Nanobody design against a Mesorhizobium DUF1330 domain-containing protein

Target sequence: MSKKGYWMVMLTVTDPEGYQRYRDAIGDAVSSFGGRYLVRGGQVTNPEGSEFDRQVVVEFDSYETALSCYRSPAYQTALQNRLAASTGHFAIVEGA

Starting nanobody, numbered sequentially along the chain: QVQLVESGGGLVQAGGSLRLSCTASGRTSDIQKTAWFRQAPGKEREFLATVFFSDDAAYYMDSVKGRFTISRDKGKNTVYLQMDSLKPEDTAVYYCTALVFSPTSRQYWGQGTQVTVSS

Structure prediction before any mutation:
């Protein structure tokens, strides 16, 4: 059984309009790599004091697919909007 | 902090070649990748190519794939964009960027270098 790959993201949006441009731009990239949103800005509780108010988890068929999606020209173009409109952490992680 | 300086721009006839350089200074050890963008008059800035420092993997927009090549010289903290088979529509200001992680991601931009391709 092949292990899945994940985008694991915790961030705070500092420019909602800019962040929306990022969201609008990545939909095709994520779907073309078979990405599936498991968490997308849902209700959050931060019991240990984190200030990040938006979490995103995207599942891919493999770590390599998750990495390839992030590195793709389509995602790298859209990434400029996320970097300008938010702060946080982005990790690409192999599943169990 | 990281500072980026582009060079190598200029005037060239269609079909010609140029090599752009982007030299980084400052806290360069935290650079994760560099990329090239361009902006033509009246147009939005567009992504062209990137190289990831972890494994030197390079990715290109389709419009420049096969004509442009990104490479780096670790010893000189310099990234290059070799541009071949240039067309008038390649006329733009070319910018390099660096993505630096410390302790969150931050992107730095150079001042840009003009490339003009005459027909």
């Amino acid at each position: 059984m092949s292990k899945k790959g994940y985008w694991m993201v915790m961030l705070t949006v500092t420019d909602p309009e800019g962040y929306q441009r990022y969201r609008d731009a990545i939909g095709d990239a994520v779907s073309s790599f078979g990405g599936r949103y498991l968490v997308r800005g849902g209700q959050v509780t931060n019991p240990e004091g984190s200030e990040f108010d938006r979490q995103v988890v995207v599942e891919f068929d493999s770590y390599e697919t998750a990495l390839s999606c992030y590195r793709s020209p389509a995602y790298q173009t859209a990434l400029q909007n996320r970097l300008a409109a938010s702060t946080g952490h982005f990790a690409i992680v192999e599943g169990a | 902090q990281v500072q980026l300086v582009e060079s190598g721009g200029g005037l060239v006839q269609a079909g010609g070649s140029l090599r752009l350089s982007c030299t980084a200074s400052g806290r360069t050890s935290d650079i994760q990748k560099t990329a090239w963008f361009r902006q033509a008059p009246g147009k939005e800035r567009e992504f062209l190519a990137t190289v990831f420092f972890s494994d030197d993997a390079a990715y290109y927009m389709d419009s420049v794939k096969g004509r442009f090549t990104i490479s780096r010289d670790k010893g000189k903290n310099t990234v290059y964009l070799q541009m071949d088979s240039l067309k008038p529509e390649d006329t733009a200001v070319y910018y390099c960027t660096a993505l630096v992680f410390s302790p969150t991601s931050r992107q730095y931009w150079g001042q840009g270098t003009q490339v003009t391709v005459s027909s």

All structures and binding effects here are model predictions, so experiments might show something different.

The first trial makes two nanobody mutations, Lys33Leu and Phe52Tyr. Lys33, in CDR1, hydrogen-bonds to the target's Gln76, and Phe52, in CDR2, rests against the target's Tyr70 and Arg71. Is the pair predicted to help, hurt or be neutral? It hurts, and the variant cannot be placed reliably on the target. Leucine cannot keep the hydrogen bond and tyrosine's hydroxyl may fit poorly, so either could be responsible. The starting design remains the current lead.

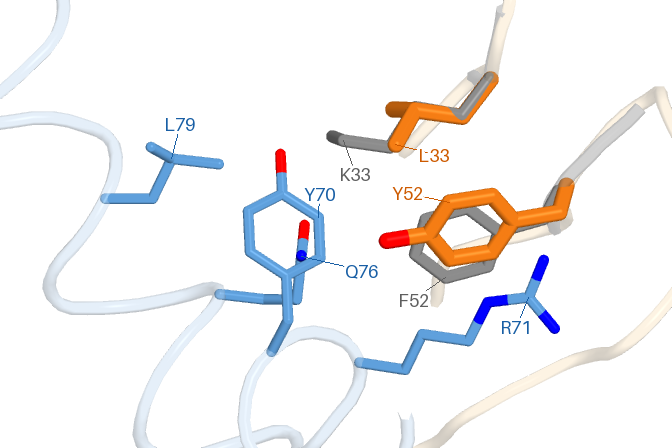
Lys33Leu and Phe52Tyr overlaid on the earlier pose, with old side chains gray, new ones orange, and target Tyr70, Arg71, Gln76 and Leu79 blue. These views use one predicted model apiece and draw its polar contacts as dashes; the text goes by what most predictions agree on, which may be fewer bonds.

Next, Phe52Tyr is paired with Tyr59Lys. Both original CDR2 rings touch the target's Arg71, with Phe52 also meeting Tyr70 and Tyr59 meeting Pro73. What consequence does this have for predicted binding? It becomes much weaker, with no dependable pose. Lysine removes a ring and brings positive charge near an arginine, which may compound any cost of Tyr52.

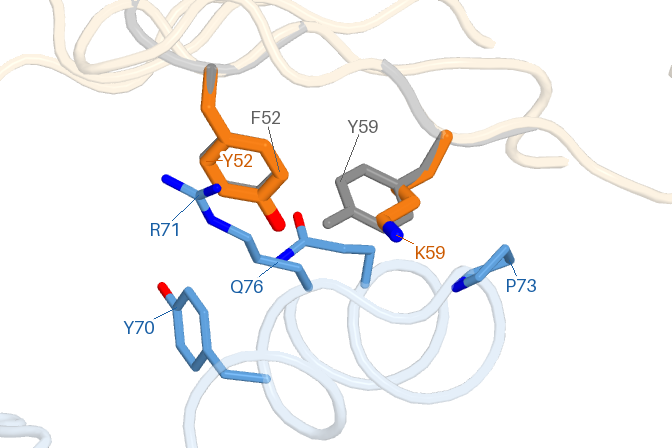
Phe52Tyr and Tyr59Lys overlaid on the earlier pose, by target Tyr70, Arg71, Pro73 and Gln76.

Ser54, in CDR2, hydrogen-bonds to the target's Arg71. Does Ser54Asp reduce predicted affinity? No, it leaves it about the same. Asp54 forms a salt bridge with Arg71, but the nanobody's Asp55 already supplies one, so a second may add little. The mutation is not kept.

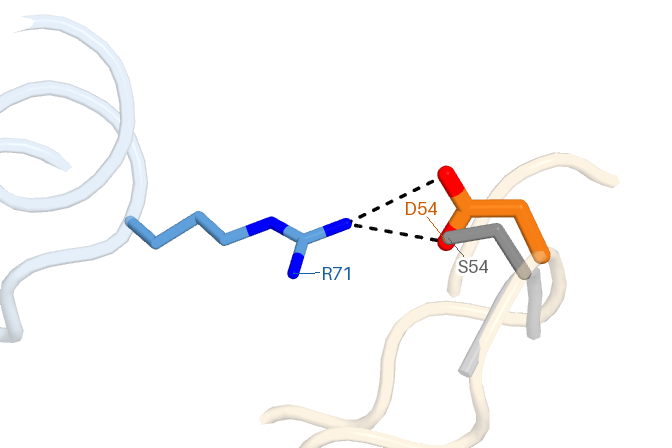
Ser54Asp beside target Arg71.

Phe52Leu and Ser54Ile alter the ring against the target's Tyr70 and Arg71 and the hydroxyl bonded to Arg71. Should the pair be expected to help, hurt or be neutral? It hurts badly, leaving the binding position uncertain. Leucine lacks a flat aromatic face and isoleucine offers no hydrogen bond, so both plausibly suit the arginine less well.

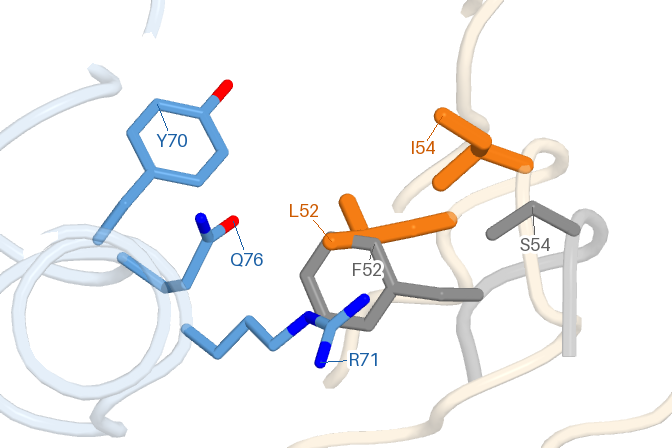
Phe52Leu and Ser54Ile near target Tyr70, Arg71 and Gln76.

In CDR3, Leu99 lies against the target's Leu83, which Ser105 only grazes. What do Leu99Gly and Ser105Glu do to modelled binding? It is essentially unchanged, and neither is kept. Gly99 has no stable contact, while Glu105 forms a salt bridge with the target's Arg82, leans on Leu83 and makes a backbone-to-backbone hydrogen bond with Gly88. The gains may offset the loss.

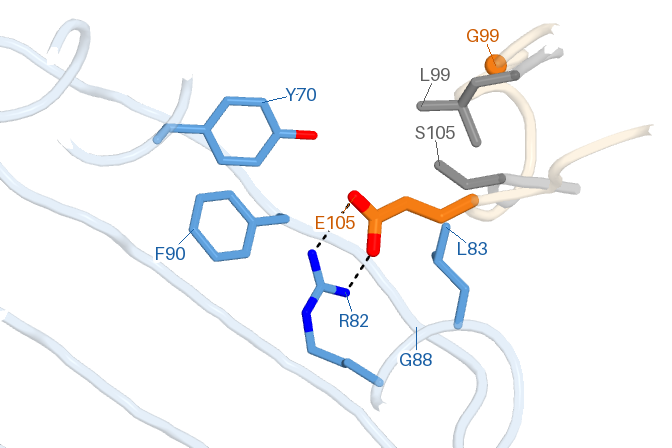
Leu99Gly and Ser105Glu with target Tyr70, Arg82, Leu83, Gly88 and Phe90.

Ser54Gly and Leu99Pro replace a hydrogen-bond partner of the target's Arg71 and a hydrophobic neighbor of its Leu83. Do they lower the computed affinity? Yes, they lower it. Pro99 still touches Leu83, but Gly54 makes no lasting contact. Glycine may loosen CDR2, or proline may strain the base of CDR3, and this trial cannot separate the two.

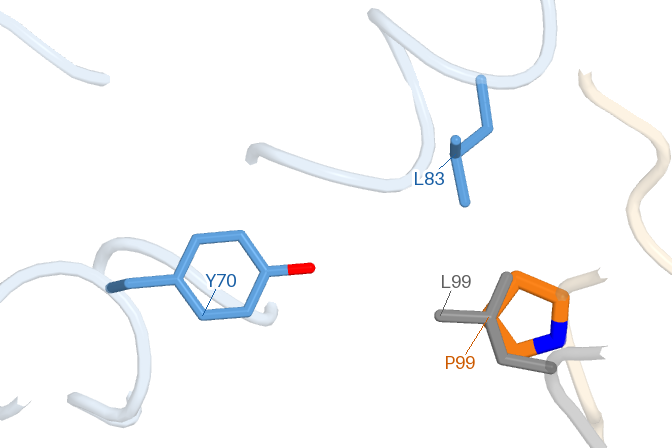
Leu99Pro with target Tyr70 and Leu83.

Phe52Gln and Tyr59Trp change the two rings that together cover the target's Tyr70, Arg71 and Pro73. Is the predicted effect helpful, harmful or neutral? It is very harmful, and no trustworthy pose emerges. Glutamine puts a flexible polar group in place of a hydrophobic ring, and the bulkier tryptophan may crowd the site.

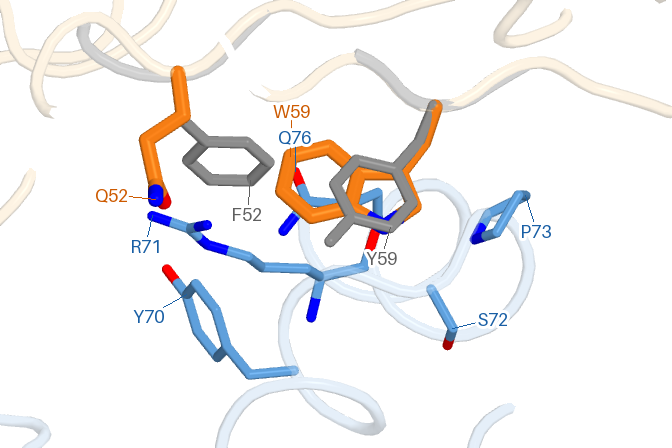
Phe52Gln and Tyr59Trp overlaid on the earlier pose, by target Tyr70, Arg71, Ser72, Pro73 and Gln76.

Phe52Leu now comes with Leu99Pro, changing contacts with the target's Tyr70 and Arg71 in one place and Leu83 in another. What happens to predicted binding? It weakens sharply, and the complex is poorly defined. Leu99Pro did less harm alongside Ser54Gly, which suggests that losing the Phe52 ring contributes.

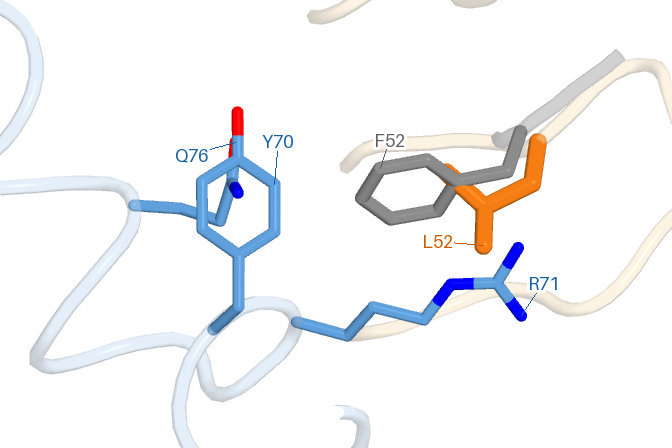
Phe52Leu overlaid on the earlier pose, by target Tyr70, Arg71 and Gln76.

Phe52Val and Leu99Pro alter those same contacts with the target's Tyr70, Arg71 and Leu83. Do they reduce the expected affinity? Yes, greatly, again without a reliable placement. Valine is shorter than leucine and probably cannot span what the ring covers, although proline may share the blame.

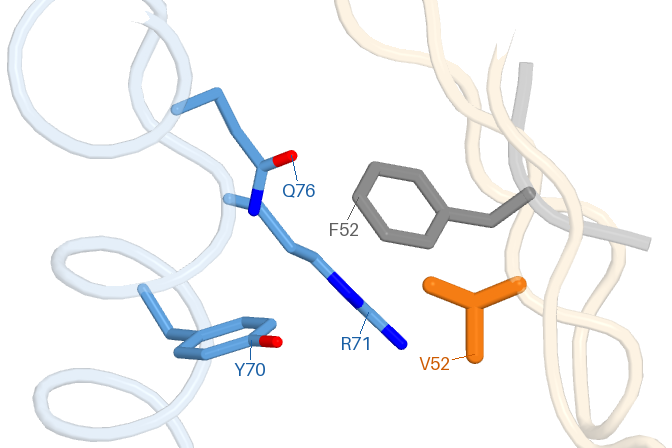
Phe52Val near target Tyr70, Arg71 and Gln76.

Gln107, in CDR3, hydrogen-bonds to the target's Gln80 and lies along its Leu83. Is Gln107Val predicted to help, hurt or be neutral? It hurts, and the pose becomes uncertain. Valine might seem a good partner for leucine, but it has neither glutamine's reach nor its amide, and so probably cannot serve both target residues.

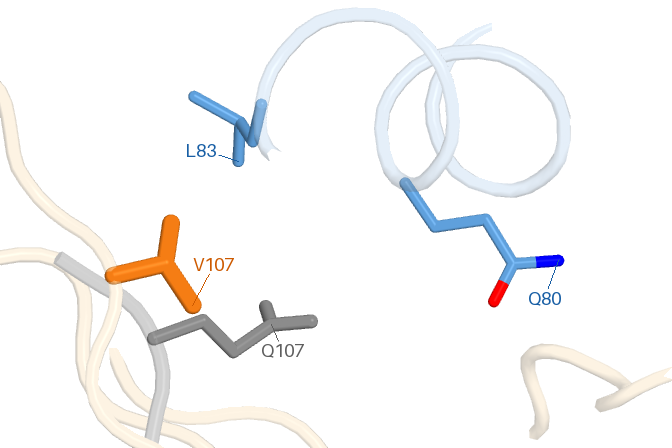
Gln107Val with target Gln80 and Leu83.

In CDR2, Ser54 hydrogen-bonds to the target's Arg71 and Asp55 forms a salt bridge with it. What consequence do Ser54Thr and Asp55Asn have for computed binding? It becomes far weaker, with no convincing docked arrangement. Both mutations look conservative, but asparagine removes the negative charge facing Arg71, a likely cause, and threonine's extra methyl may also interfere.

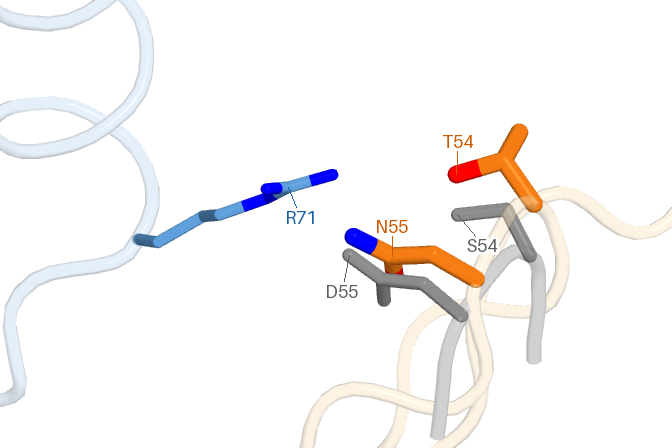
Ser54Thr and Asp55Asn beside target Arg71.

Phe101, in CDR3, sits against His89 on a target strand. Does Phe101Gly reduce predicted affinity? No, it raises it greatly, and this variant becomes the current lead. Gly101 has no persistent contact with the target, so the contacts do not explain the gain. Perhaps the ring was in the way, or glycine lets the loop settle into a better shape.

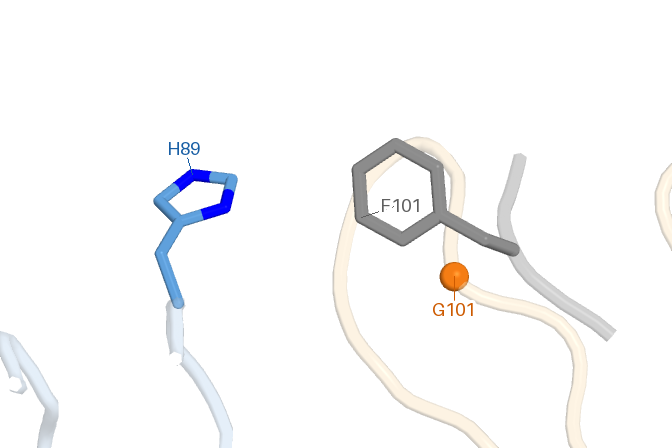
Phe101Gly beside target His89.

Lys33Phe and Ser105Ala are tried on this new lead, where Lys33 hydrogen-bonds to the target's Gln76 and Ser105 brushes its Leu83 and Gly88. Are they expected to help, hurt or be neutral? They help, and both join the current lead. Phe33 nestles against the target's Tyr70 and Leu79, while Ala105 keeps the same faint contacts. Covering that hydrophobic patch plausibly outweighs the lost hydrogen bond, though neither mutation is tested alone.

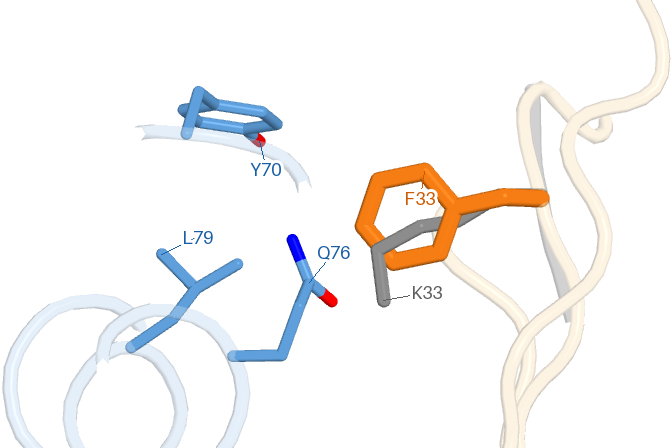
Lys33Phe with target Tyr70, Gln76 and Leu79.

Asp55 still forms its salt bridge with the target's Arg71. What does Asp55Ser do to predicted binding? It weakens it drastically, and the nanobody no longer has a well-defined position. This single mutation shows how much Asp55 matters to the prediction. Together with the Asn55 variant, it suggests that a neutral polar group cannot stand in for the charge.

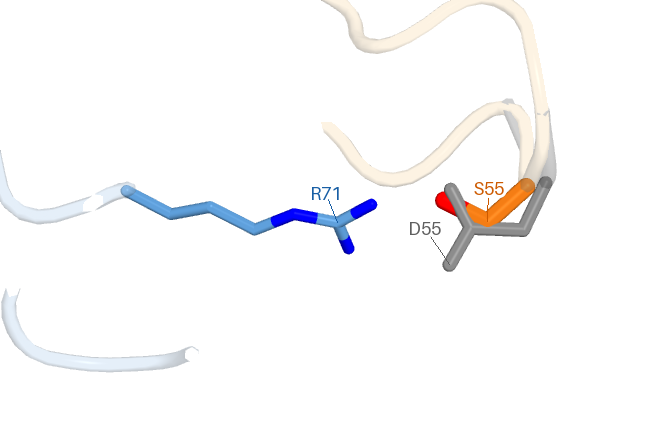
Asp55Ser overlaid on the earlier pose, beside target Arg71.

Leu99Ile and Thr104Val both fall in CDR3. Leu99 contacts the target's Leu83, while Thr104 hydrogen-bonds to its Thr87 and rests on Gly88. Do they reduce the modelled affinity? No, they raise it, and both enter the current lead. Ile99 only skims Leu83, Val104 keeps Gly88 without the hydrogen bond, and the nanobody's Ser54 loses its bond to the target's Arg71. These losses do not explain an improvement, though valine may suit the strand's surface or isoleucine may steady the loop.

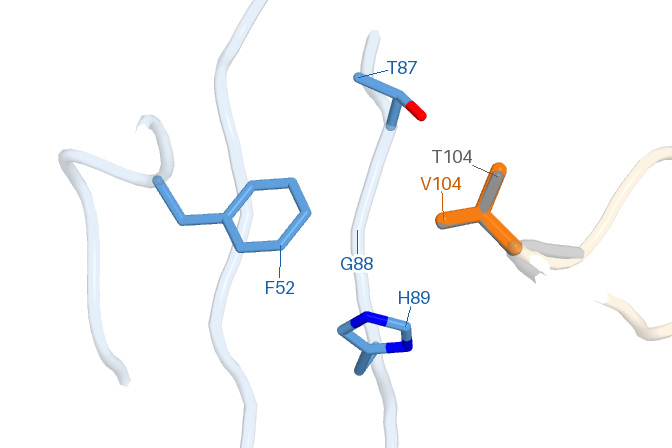
Thr104Val with the target's Phe52, Thr87, Gly88 and His89.

Phe52Tyr is now combined with Ala57Gln in CDR2. Phe52 covers the target's Tyr70 and Arg71, and Ala57 just reaches Arg71. Is the pair predicted to help, hurt or be neutral? It hurts severely. Tyr52 keeps Arg71 and hydrogen-bonds to the target's Gln76 but loses Tyr70, while Gln57 adds no firm contact. The new bond seems a poor trade for the aromatic contact, although Gln57 may carry its own cost.

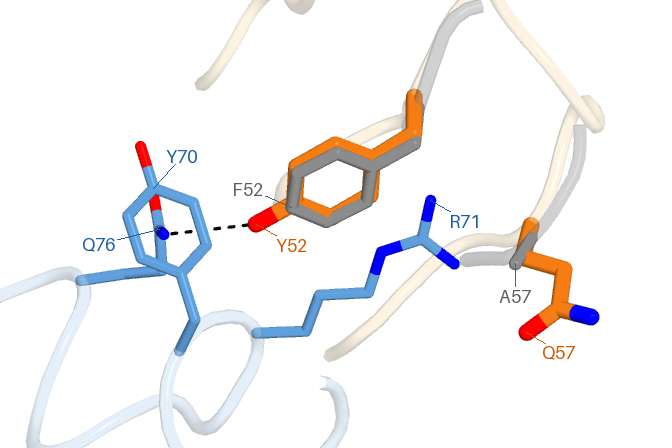
Phe52Tyr and Ala57Gln with target Tyr70, Arg71 and Gln76.

In the current lead, Phe33 touches the target's Tyr70 and Leu79, and Tyr59 lies against its Arg71. What consequence do Phe33Asn and Tyr59Trp have for expected binding? It becomes much weaker. Asn33 hydrogen-bonds to the target's Gln76, and Trp59 spreads over Ser68, Arg71, Ser72 and Pro73. Elsewhere in the nanobody, Ser54 regains its bond to Arg71, Ile99 reaches Leu79, and Phe52 shifts from Tyr70 to Gln76. Despite the added contacts, both rings have left the target's Tyr70, which may be the decisive loss.

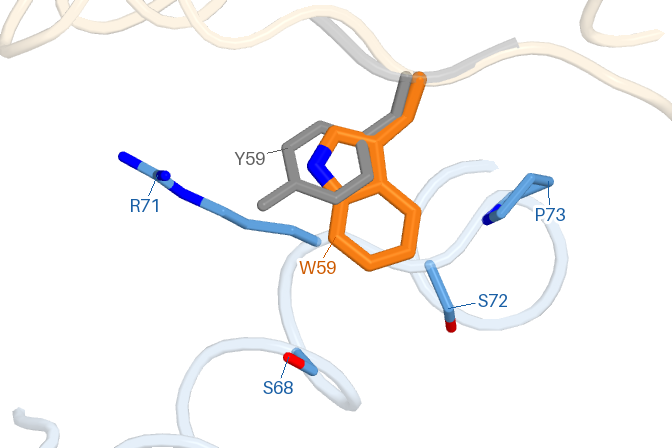
Tyr59Trp with target Ser68, Arg71, Ser72 and Pro73.

Thr50Ser accompanies Phe52Tyr in CDR2. Thr50 lightly touches the target's Arg71 and Gln76, and Phe52 meets its Tyr70 and Arg71. Do the mutations lower predicted affinity? Yes, they do. Ser50 has no consistent contact, Tyr52 again keeps Arg71 but trades Tyr70 for a hydrogen bond to Gln76, and the nanobody's Phe33 moves from the target's Leu79 to Gln76. The hydroxyl may be pulling the rings away from the hydrophobic patch, though Ser50 could contribute.

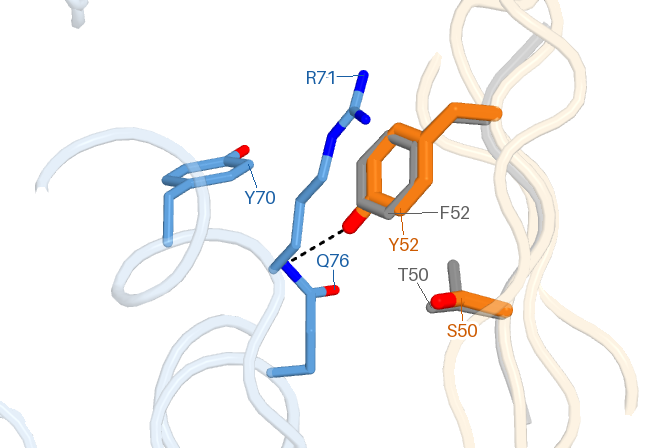
Thr50Ser and Phe52Tyr with target Tyr70, Arg71 and Gln76.

Phe52Met and Val104Thr change the nanobody's contacts with the target's Tyr70 and Arg71 and with its Gly88. Is the computed effect helpful, harmful or neutral? It is very harmful. Met52 holds Arg71 but not Tyr70. Thr104 keeps Gly88 and restores the hydrogen bond to Thr87, and framework Phe37 gains a contact with the target's Thr77. Earlier leads tolerated Thr104, so the missing ring is the likelier main cause, though both may matter.

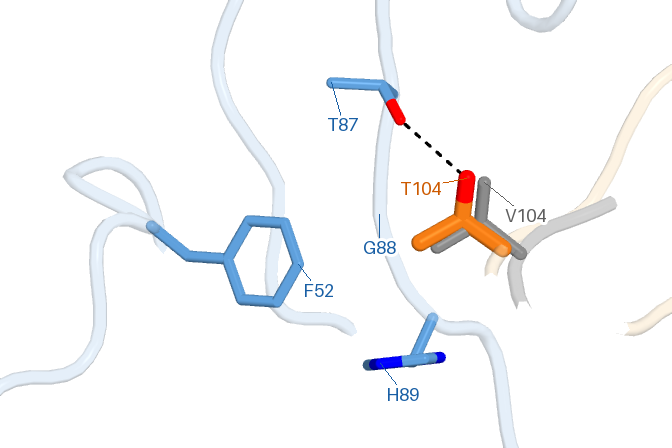
Val104Thr with the target's Phe52, Thr87, Gly88 and His89.

The best design overall carries Lys33Phe, Leu99Ile, Phe101Gly, Thr104Val and Ser105Ala. It is predicted to bind far better than the starting nanobody, with a confidently modelled interface.

Final sequence: QVQLVESGGGLVQAGGSLRLSCTASGRTSDIQFTAWFRQAPGKEREFLATVFFSDDAAYYMDSVKGRFTISRDKGKNTVYLQMDSLKPEDTAVYYCTAIVGSPVARQYWGQGTQVTVSS

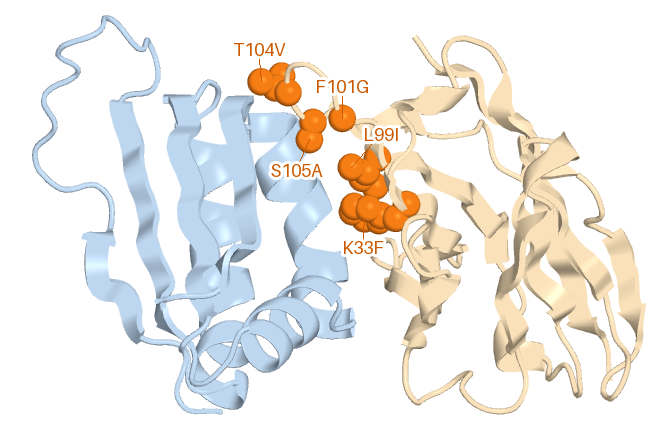
The whole final complex, with the target pale blue, the nanobody pale orange and side chains that differ from the start as orange spheres.

The predictions favor a binder that covers the target's helical surface with aromatic rings and answers Arg71 with a negative charge. Nanobody Asp55 supplies that charge, and a second acid at 54 brings no clear benefit. Phe52 spans the target's Tyr70 and Arg71, and every variant replacing it fares worse, although each also carries another mutation. Phe33 covers the target's Tyr70 and Leu79, and Tyr59 flanks Arg71. Framework residues, never varied here, extend the interface: Phe47 meets the target's Pro73, Gln76 and Thr77, while Phe37 and Trp109 meet Gln80.

In CDR3, the predictions favor a long polar glutamine at 107, against the target's Gln80 and Leu83, and glycine in place of the ring at 101. Val104, over the target's Gly88, and Ile99 are supported as a pair, and Ala105 only alongside Phe33. They argue against neutralizing Asp55, replacing Phe52 even with tyrosine, shortening Gln107 to valine, or giving up the target's Tyr70 for a hydrogen bond to its Gln76.